# Reading a minibinder's interface

A methionine sits on a strand of the target, the dinitrogenase iron-molybdenum cofactor biosynthesis protein from Methanobacterium, where a helical minibinder of 93 residues is modelled to rest. All structures and binding effects here are computed, not measured.

Target: MPLRVAVASSDGKYINQHFGHAQQFLIFDIHDDGNYGFIELRKSPPSCSGGVSNNNARAKTLDLIKDANVVLVSQIGPGAASSLIAHGIQPYMVPTFIEEALTKLASRIVANNKLTNND

Starting binder: SLSELEKIRIFLRSYIANYYEQNEEDEDYEEDEKFIKKFAKQSSDGEISVKIKDGVYVPFDDLSDEQLELFIEYMKKDEKGKIMLSMYLPFLD

Initially, binder Phe11, Tyr15 and Met87 surround that methionine, target Met93. Each mutant is built from and compared with the parent, the best design so far. Residues belong to the binder unless marked as the target's.

## Mutant 1

Problem: If the binder carried E27N/E31T/S86Y, would predicted binding get stronger?

Solution: No, it is expected to weaken greatly. In the parent, Glu31 forms a salt bridge with target Arg58, and Ser86 hydrogen-bonds to target Gln90. The mutant has no reliable placement, and no single replacement can be blamed.

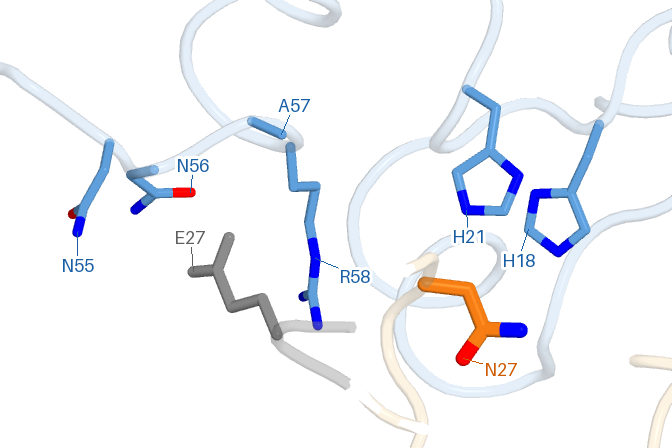
E27N overlaid on the parent's pose near target Asn55 and Arg58, with the old side chain gray, the new orange and the target blue. These views use one predicted model apiece and draw its polar contacts as dashes; the text follows the consensus of the predictions, so the two can differ.

## Mutant 2

Problem: Is E27R/M87F/F91I predicted to bind more weakly than the parent, or more strongly?

Solution: Far more weakly, most likely. Met87 normally nestles against target Ile76, Ala81, Pro91 and Met93. A rigid ring may fit poorly there, and Arg27 may repel target Arg58, but the mutant's position is uncertain.

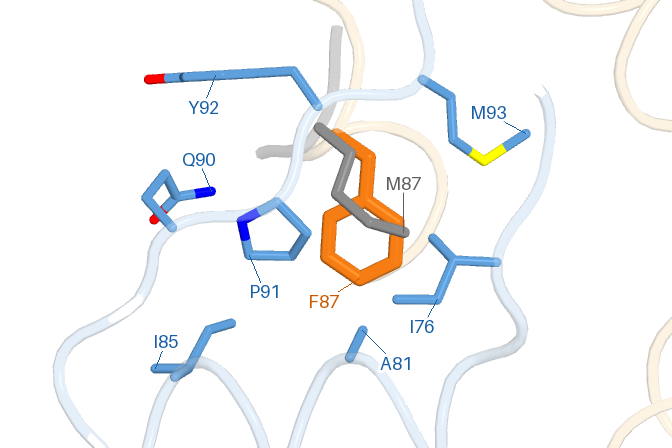
M87F beside target Ile76, Ala81, Pro91 and Met93.

## Mutant 3

Problem: Describe the change in predicted affinity resulting from I83M.

Solution: Predicted affinity rises, and this becomes the parent. Flexible methionine keeps isoleucine's contact with target Ile85 while trading target Ala81 and Ser82 for Pro78. Ser86 loses its hydrogen bond, but Ser14 gains one to target Gln75 and Tyr15 to the backbone of target Ile76, suggesting that the binder settles differently.

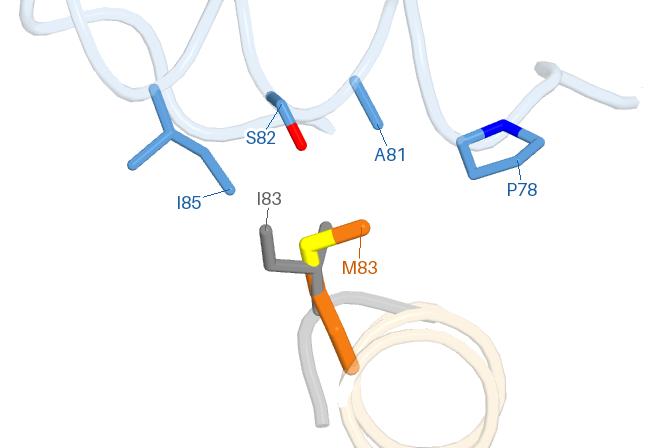
I83M among target Pro78, Ala81, Ser82 and Ile85.

## Mutant 4

Problem: What happens to predicted binding in the F11Y mutant?

Solution: It likely drops sharply. The ring still touches target Met93 but leaves target Pro95, and Ser14 loses its hydrogen bond. The added hydroxyl may suit this nonpolar patch poorly.

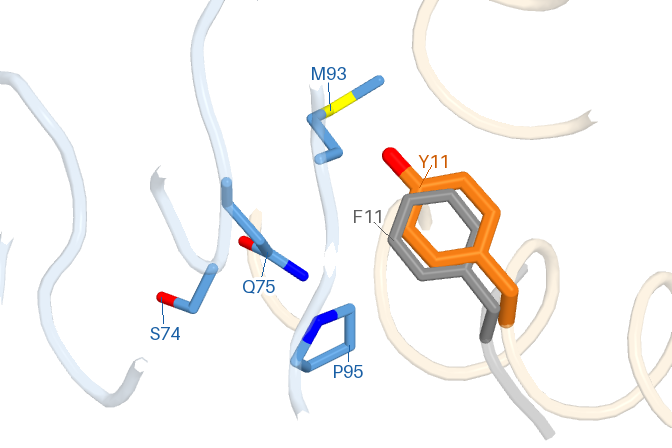
F11Y beside target Met93 and Pro95.

## Mutant 5

Problem: If the binder carried N18D/E25W/M84R, would modelled binding get stronger?

Solution: No, predicted binding weakens greatly, with no dependable pose. The parent's Met84 lies against target Ile76, Gly77, Pro78 and Met93. Burying a charge there is plausibly costly, though M84R is not tested alone.

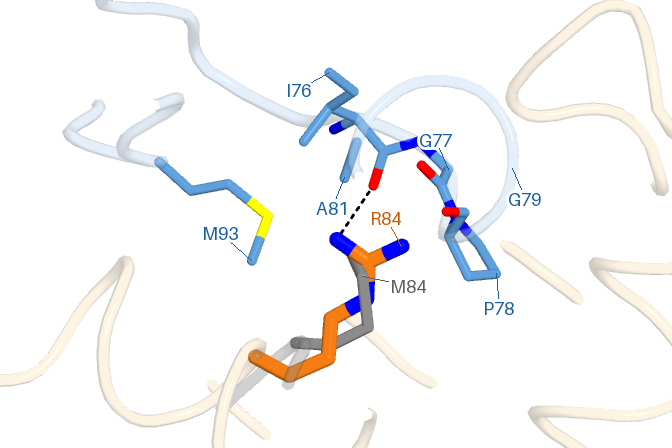
M84R near target Ile76, Pro78 and Met93.

## Mutant 6

Problem: Is Y15H/E27Y/M83W expected to bind more weakly than the parent, or more strongly?

Solution: Much more weakly, most likely. No trustworthy complex emerges. Histidine may fall short of Tyr15's hydrogen bond to target Ile76, while tryptophan may crowd Met83's place beside target Pro78 and Ile85.

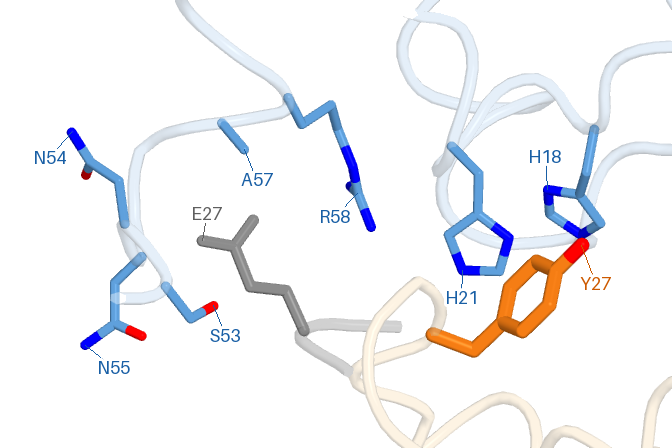
E27Y overlaid on the parent's pose near target Asn54, Asn55 and Arg58.

## Mutant 7

Problem: Describe the change in predicted affinity resulting from F11R/D26N/D32W.

Solution: Predicted affinity falls steeply. Trp32 gains packing against target Gln75 and Pro78, but Arg11 abandons target Met93 and Pro95, and Ser14's hydrogen bond disappears. The losses apparently outweigh the gains.

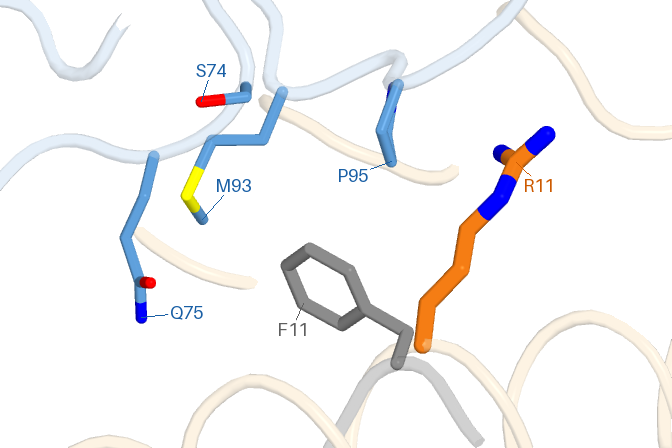
F11R with target Met93 and Pro95.

## Mutant 8

Problem: What happens to computed binding in the F11D mutant?

Solution: It likely goes down. Asp11 touches target Pro95 but not Met93, and Tyr15 loses its hydrogen bond. New contacts, including a salt bridge from Glu27 to target Arg58, may cushion the loss of the ring.

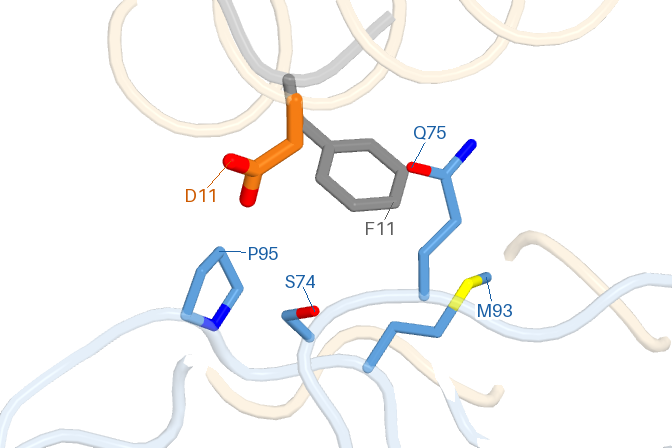
F11D with target Met93 and Pro95.

## Mutant 9

Problem: If the binder carried N18R/D26T/D32I, would predicted binding get stronger?

Solution: No, it is expected to weaken instead. Position 18 exchanges its hydrogen bond to target Gln75 for contact with target His18. Thr26 meets target His21 and Ile32 meets target Gly77, seemingly without compensating.

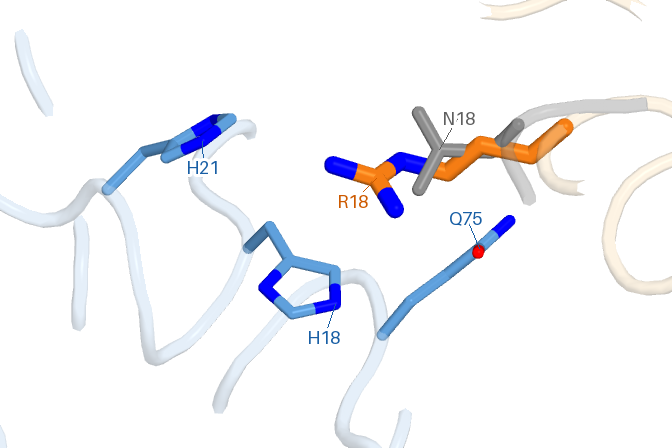
N18R near target His18, His21 and Gln75.

## Mutant 10

Problem: Is E27P/M87I/P90A predicted to bind more weakly than the parent, or more strongly?

Solution: More strongly, most likely, and all three replacements join I83M in the parent. Ile87 keeps the backbone hydrogen bond with target Met93 and exchanges target Ala81 for Tyr92. Ala90 also meets that tyrosine, and its backbone bonds to target Arg108. Pro27 shifts from target Asn55 to Asn54, while Glu31 pairs with target Arg58. A closer fit along the strand may help, but credit cannot be divided.

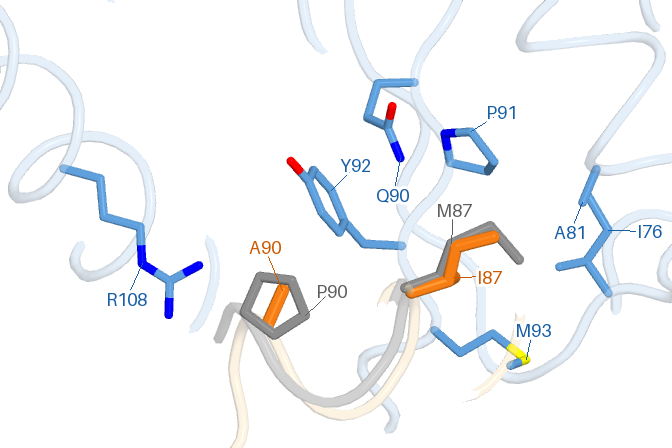
M87I/P90A near target Pro91, Tyr92, Met93 and Arg108.

## Mutant 11

Problem: Describe the change in predicted affinity resulting from Y15F.

Solution: Predicted affinity falls sharply. Without its hydroxyl, the ring cannot bond to the backbone of target Ile76 and moves to target Pro78. Ser14 and Asn18 both lose their bonds to target Gln75, suggesting that the hydroxyl holds this helix in register.

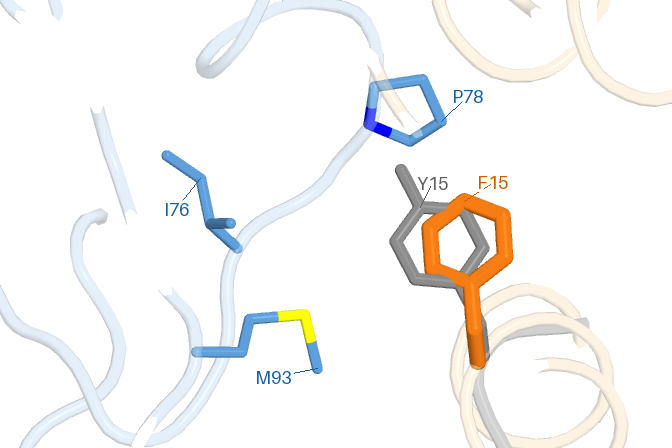
Y15F near target Ile76, Pro78 and Met93, with the parent overlaid on the new pose.

## Mutant 12

Problem: What happens to modelled binding in the N18D mutant?

Solution: It likely stays put, and the parent is kept. Similarly sized aspartate loses the hydrogen bond but still touches target Gln75. This hints that mutant 5 suffers mainly from its other replacements.

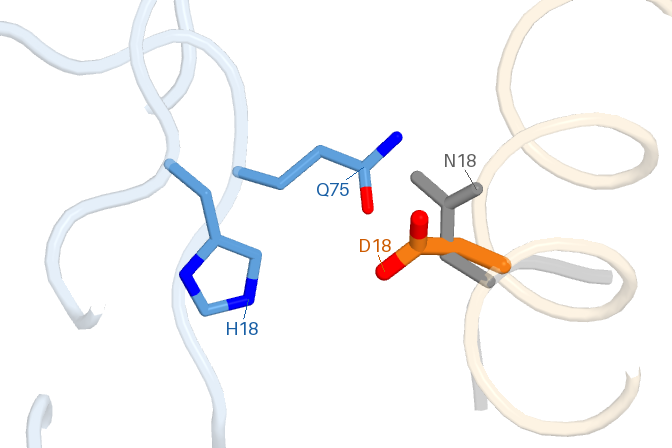
N18D beside target His18 and Gln75.

## Mutant 13

Problem: If the binder carried F11A, would predicted binding get stronger?

Solution: No, modelled binding becomes far weaker. Alanine reaches neither target Met93 nor Pro95, and Ser14 and Tyr15 lose their hydrogen bonds. Phe11 probably braces its neighbours as well as covering nonpolar surface.

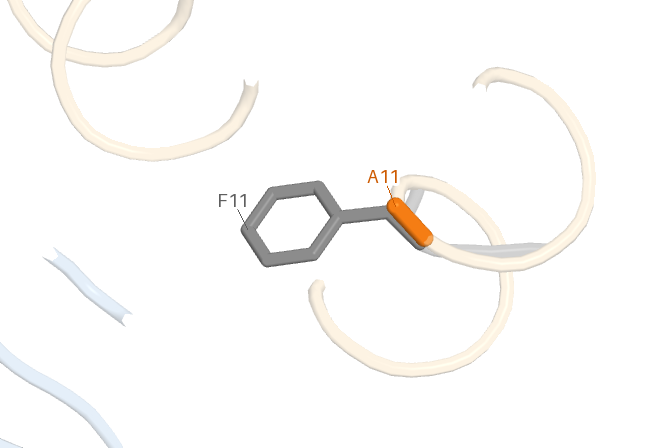
F11A with the parent overlaid on the new pose and no target residue close enough to draw.

## Mutant 14

Problem: Is D32E/Y88I/F91I expected to bind more weakly than the parent, or more strongly?

Solution: Far more weakly, by prediction. Phe91 spans target Tyr92, Val94, Lys104 and Leu105, whereas isoleucine retains only the valine and leucine. Ile88 still touches target Met93, and Glu32 gains hydrogen bonds to target His18 and Gly77. Lost aromatic coverage is a plausible but unisolated cause.

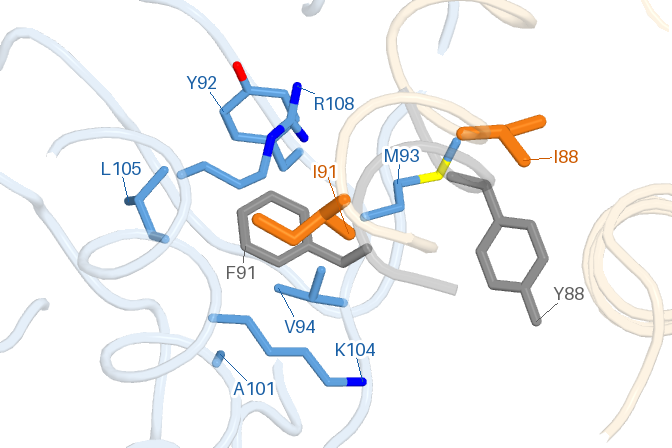
Y88I/F91I near target Tyr92, Met93, Val94 and Leu105.

## Mutant 15

Problem: Describe the change in predicted affinity resulting from E25M/E31R/L92E.

Solution: Predicted affinity falls greatly. Glu31's salt bridge gives way to a positive charge beside target Arg58. Positions 25 and 92 only graze the target before and after, so repulsion is the leading suspect.

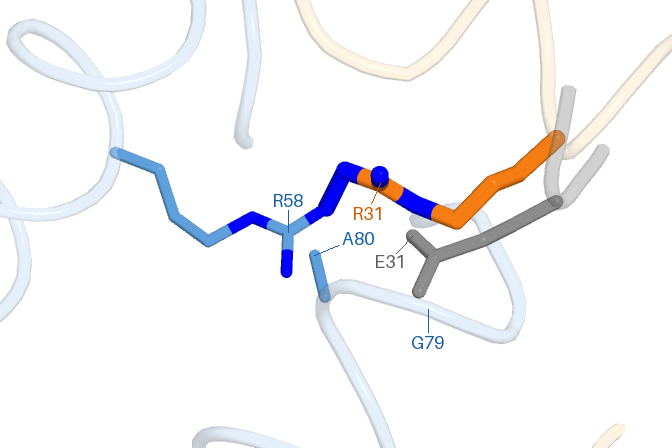
E31R near target Arg58, Gly79 and Ala80.

## Mutant 16

Problem: What happens to predicted binding in the Y15D/E31W/M84I mutant?

Solution: It likely plummets, and the binder cannot be placed reliably. Tyr15's ring and hydroxyl, Glu31's charge and Met84's reach all disappear together, so any of them could matter.

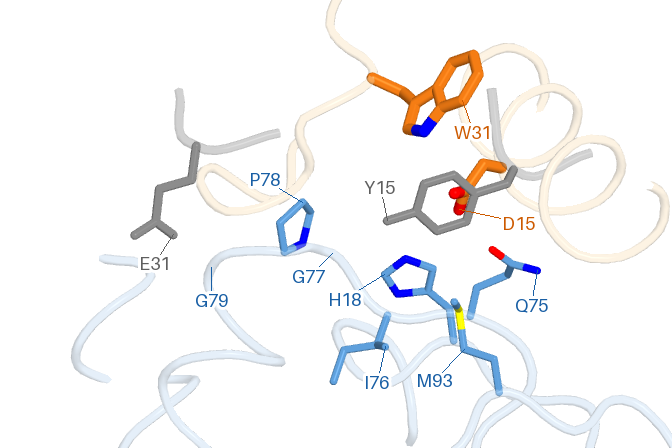
Y15D/E31W near target Gln75, Ile76, Pro78 and Met93.

## Mutant 17

Problem: If the binder carried N18L, would computed binding get stronger?

Solution: No, it is predicted to weaken. Leucine touches target Gln75 without hydrogen-bonding, and Pro27 leaves target Asn54. Since aspartate also loses the bond yet is tolerated, small size and polarity may matter more than the bond itself.

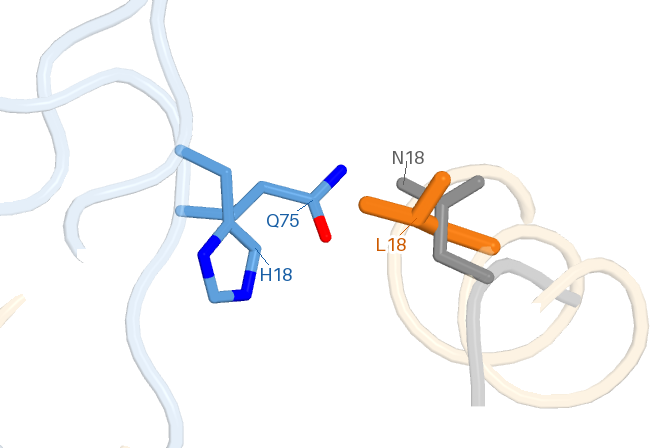
N18L beside target His18 and Gln75.

## Mutant 18

Problem: Is E25T expected to bind more weakly than the parent, or more strongly?

Solution: Probably neither; predicted binding is roughly equal, and the parent stays. Glu25 merely brushes target Asn54 and threonine makes no lasting contact, so this loop position seems to contribute little.

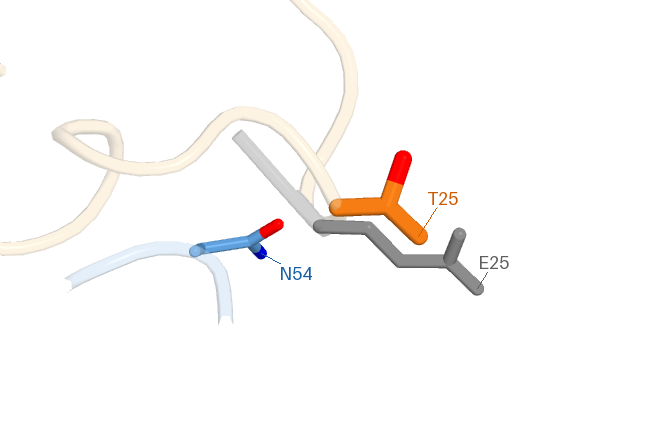
E25T near target Asn54.

## What this target wants

The best design carries E27P/I83M/M87I/P90A and is predicted to bind far better than the start, with a confidently modelled interface.

Final binder: SLSELEKIRIFLRSYIANYYEQNEEDPDYEEDEKFIKKFAKQSSDGEISVKIKDGVYVPFDDLSDEQLELFIEYMKKDEKGKMMLSIYLAFLD

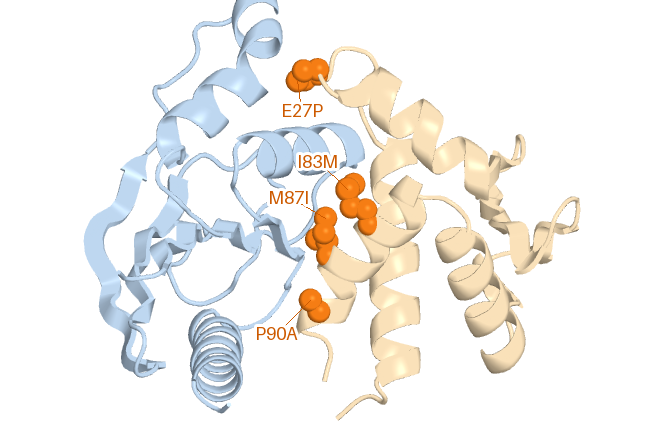
The final complex, with the target pale blue, the binder pale orange and the changed side chains as orange spheres.

The predictions favor a nonpolar cluster around target Met93, built from Phe11, Tyr15, Met84, Ile87 and Tyr88. Single replacements give the clearest preferences: phenylalanine at 11, tyrosine with its backbone-bonding hydroxyl at 15, and methionine over isoleucine at 83, beside target Pro78.

Combined replacements suggest, less firmly, Ile87, Ala90 and an aromatic residue at 91 around target Tyr92, plus an acid at 31 facing target Arg58. Near target Gln75, Ser14 supplies a hydrogen bond and position 18 appears to prefer a small polar side chain.

The predictions argue against shrinking Phe11 or making it polar, removing Tyr15's hydroxyl and putting leucine at 18. More tentatively, they also discourage burying a charge at 84 or facing target Arg58 with another positive residue.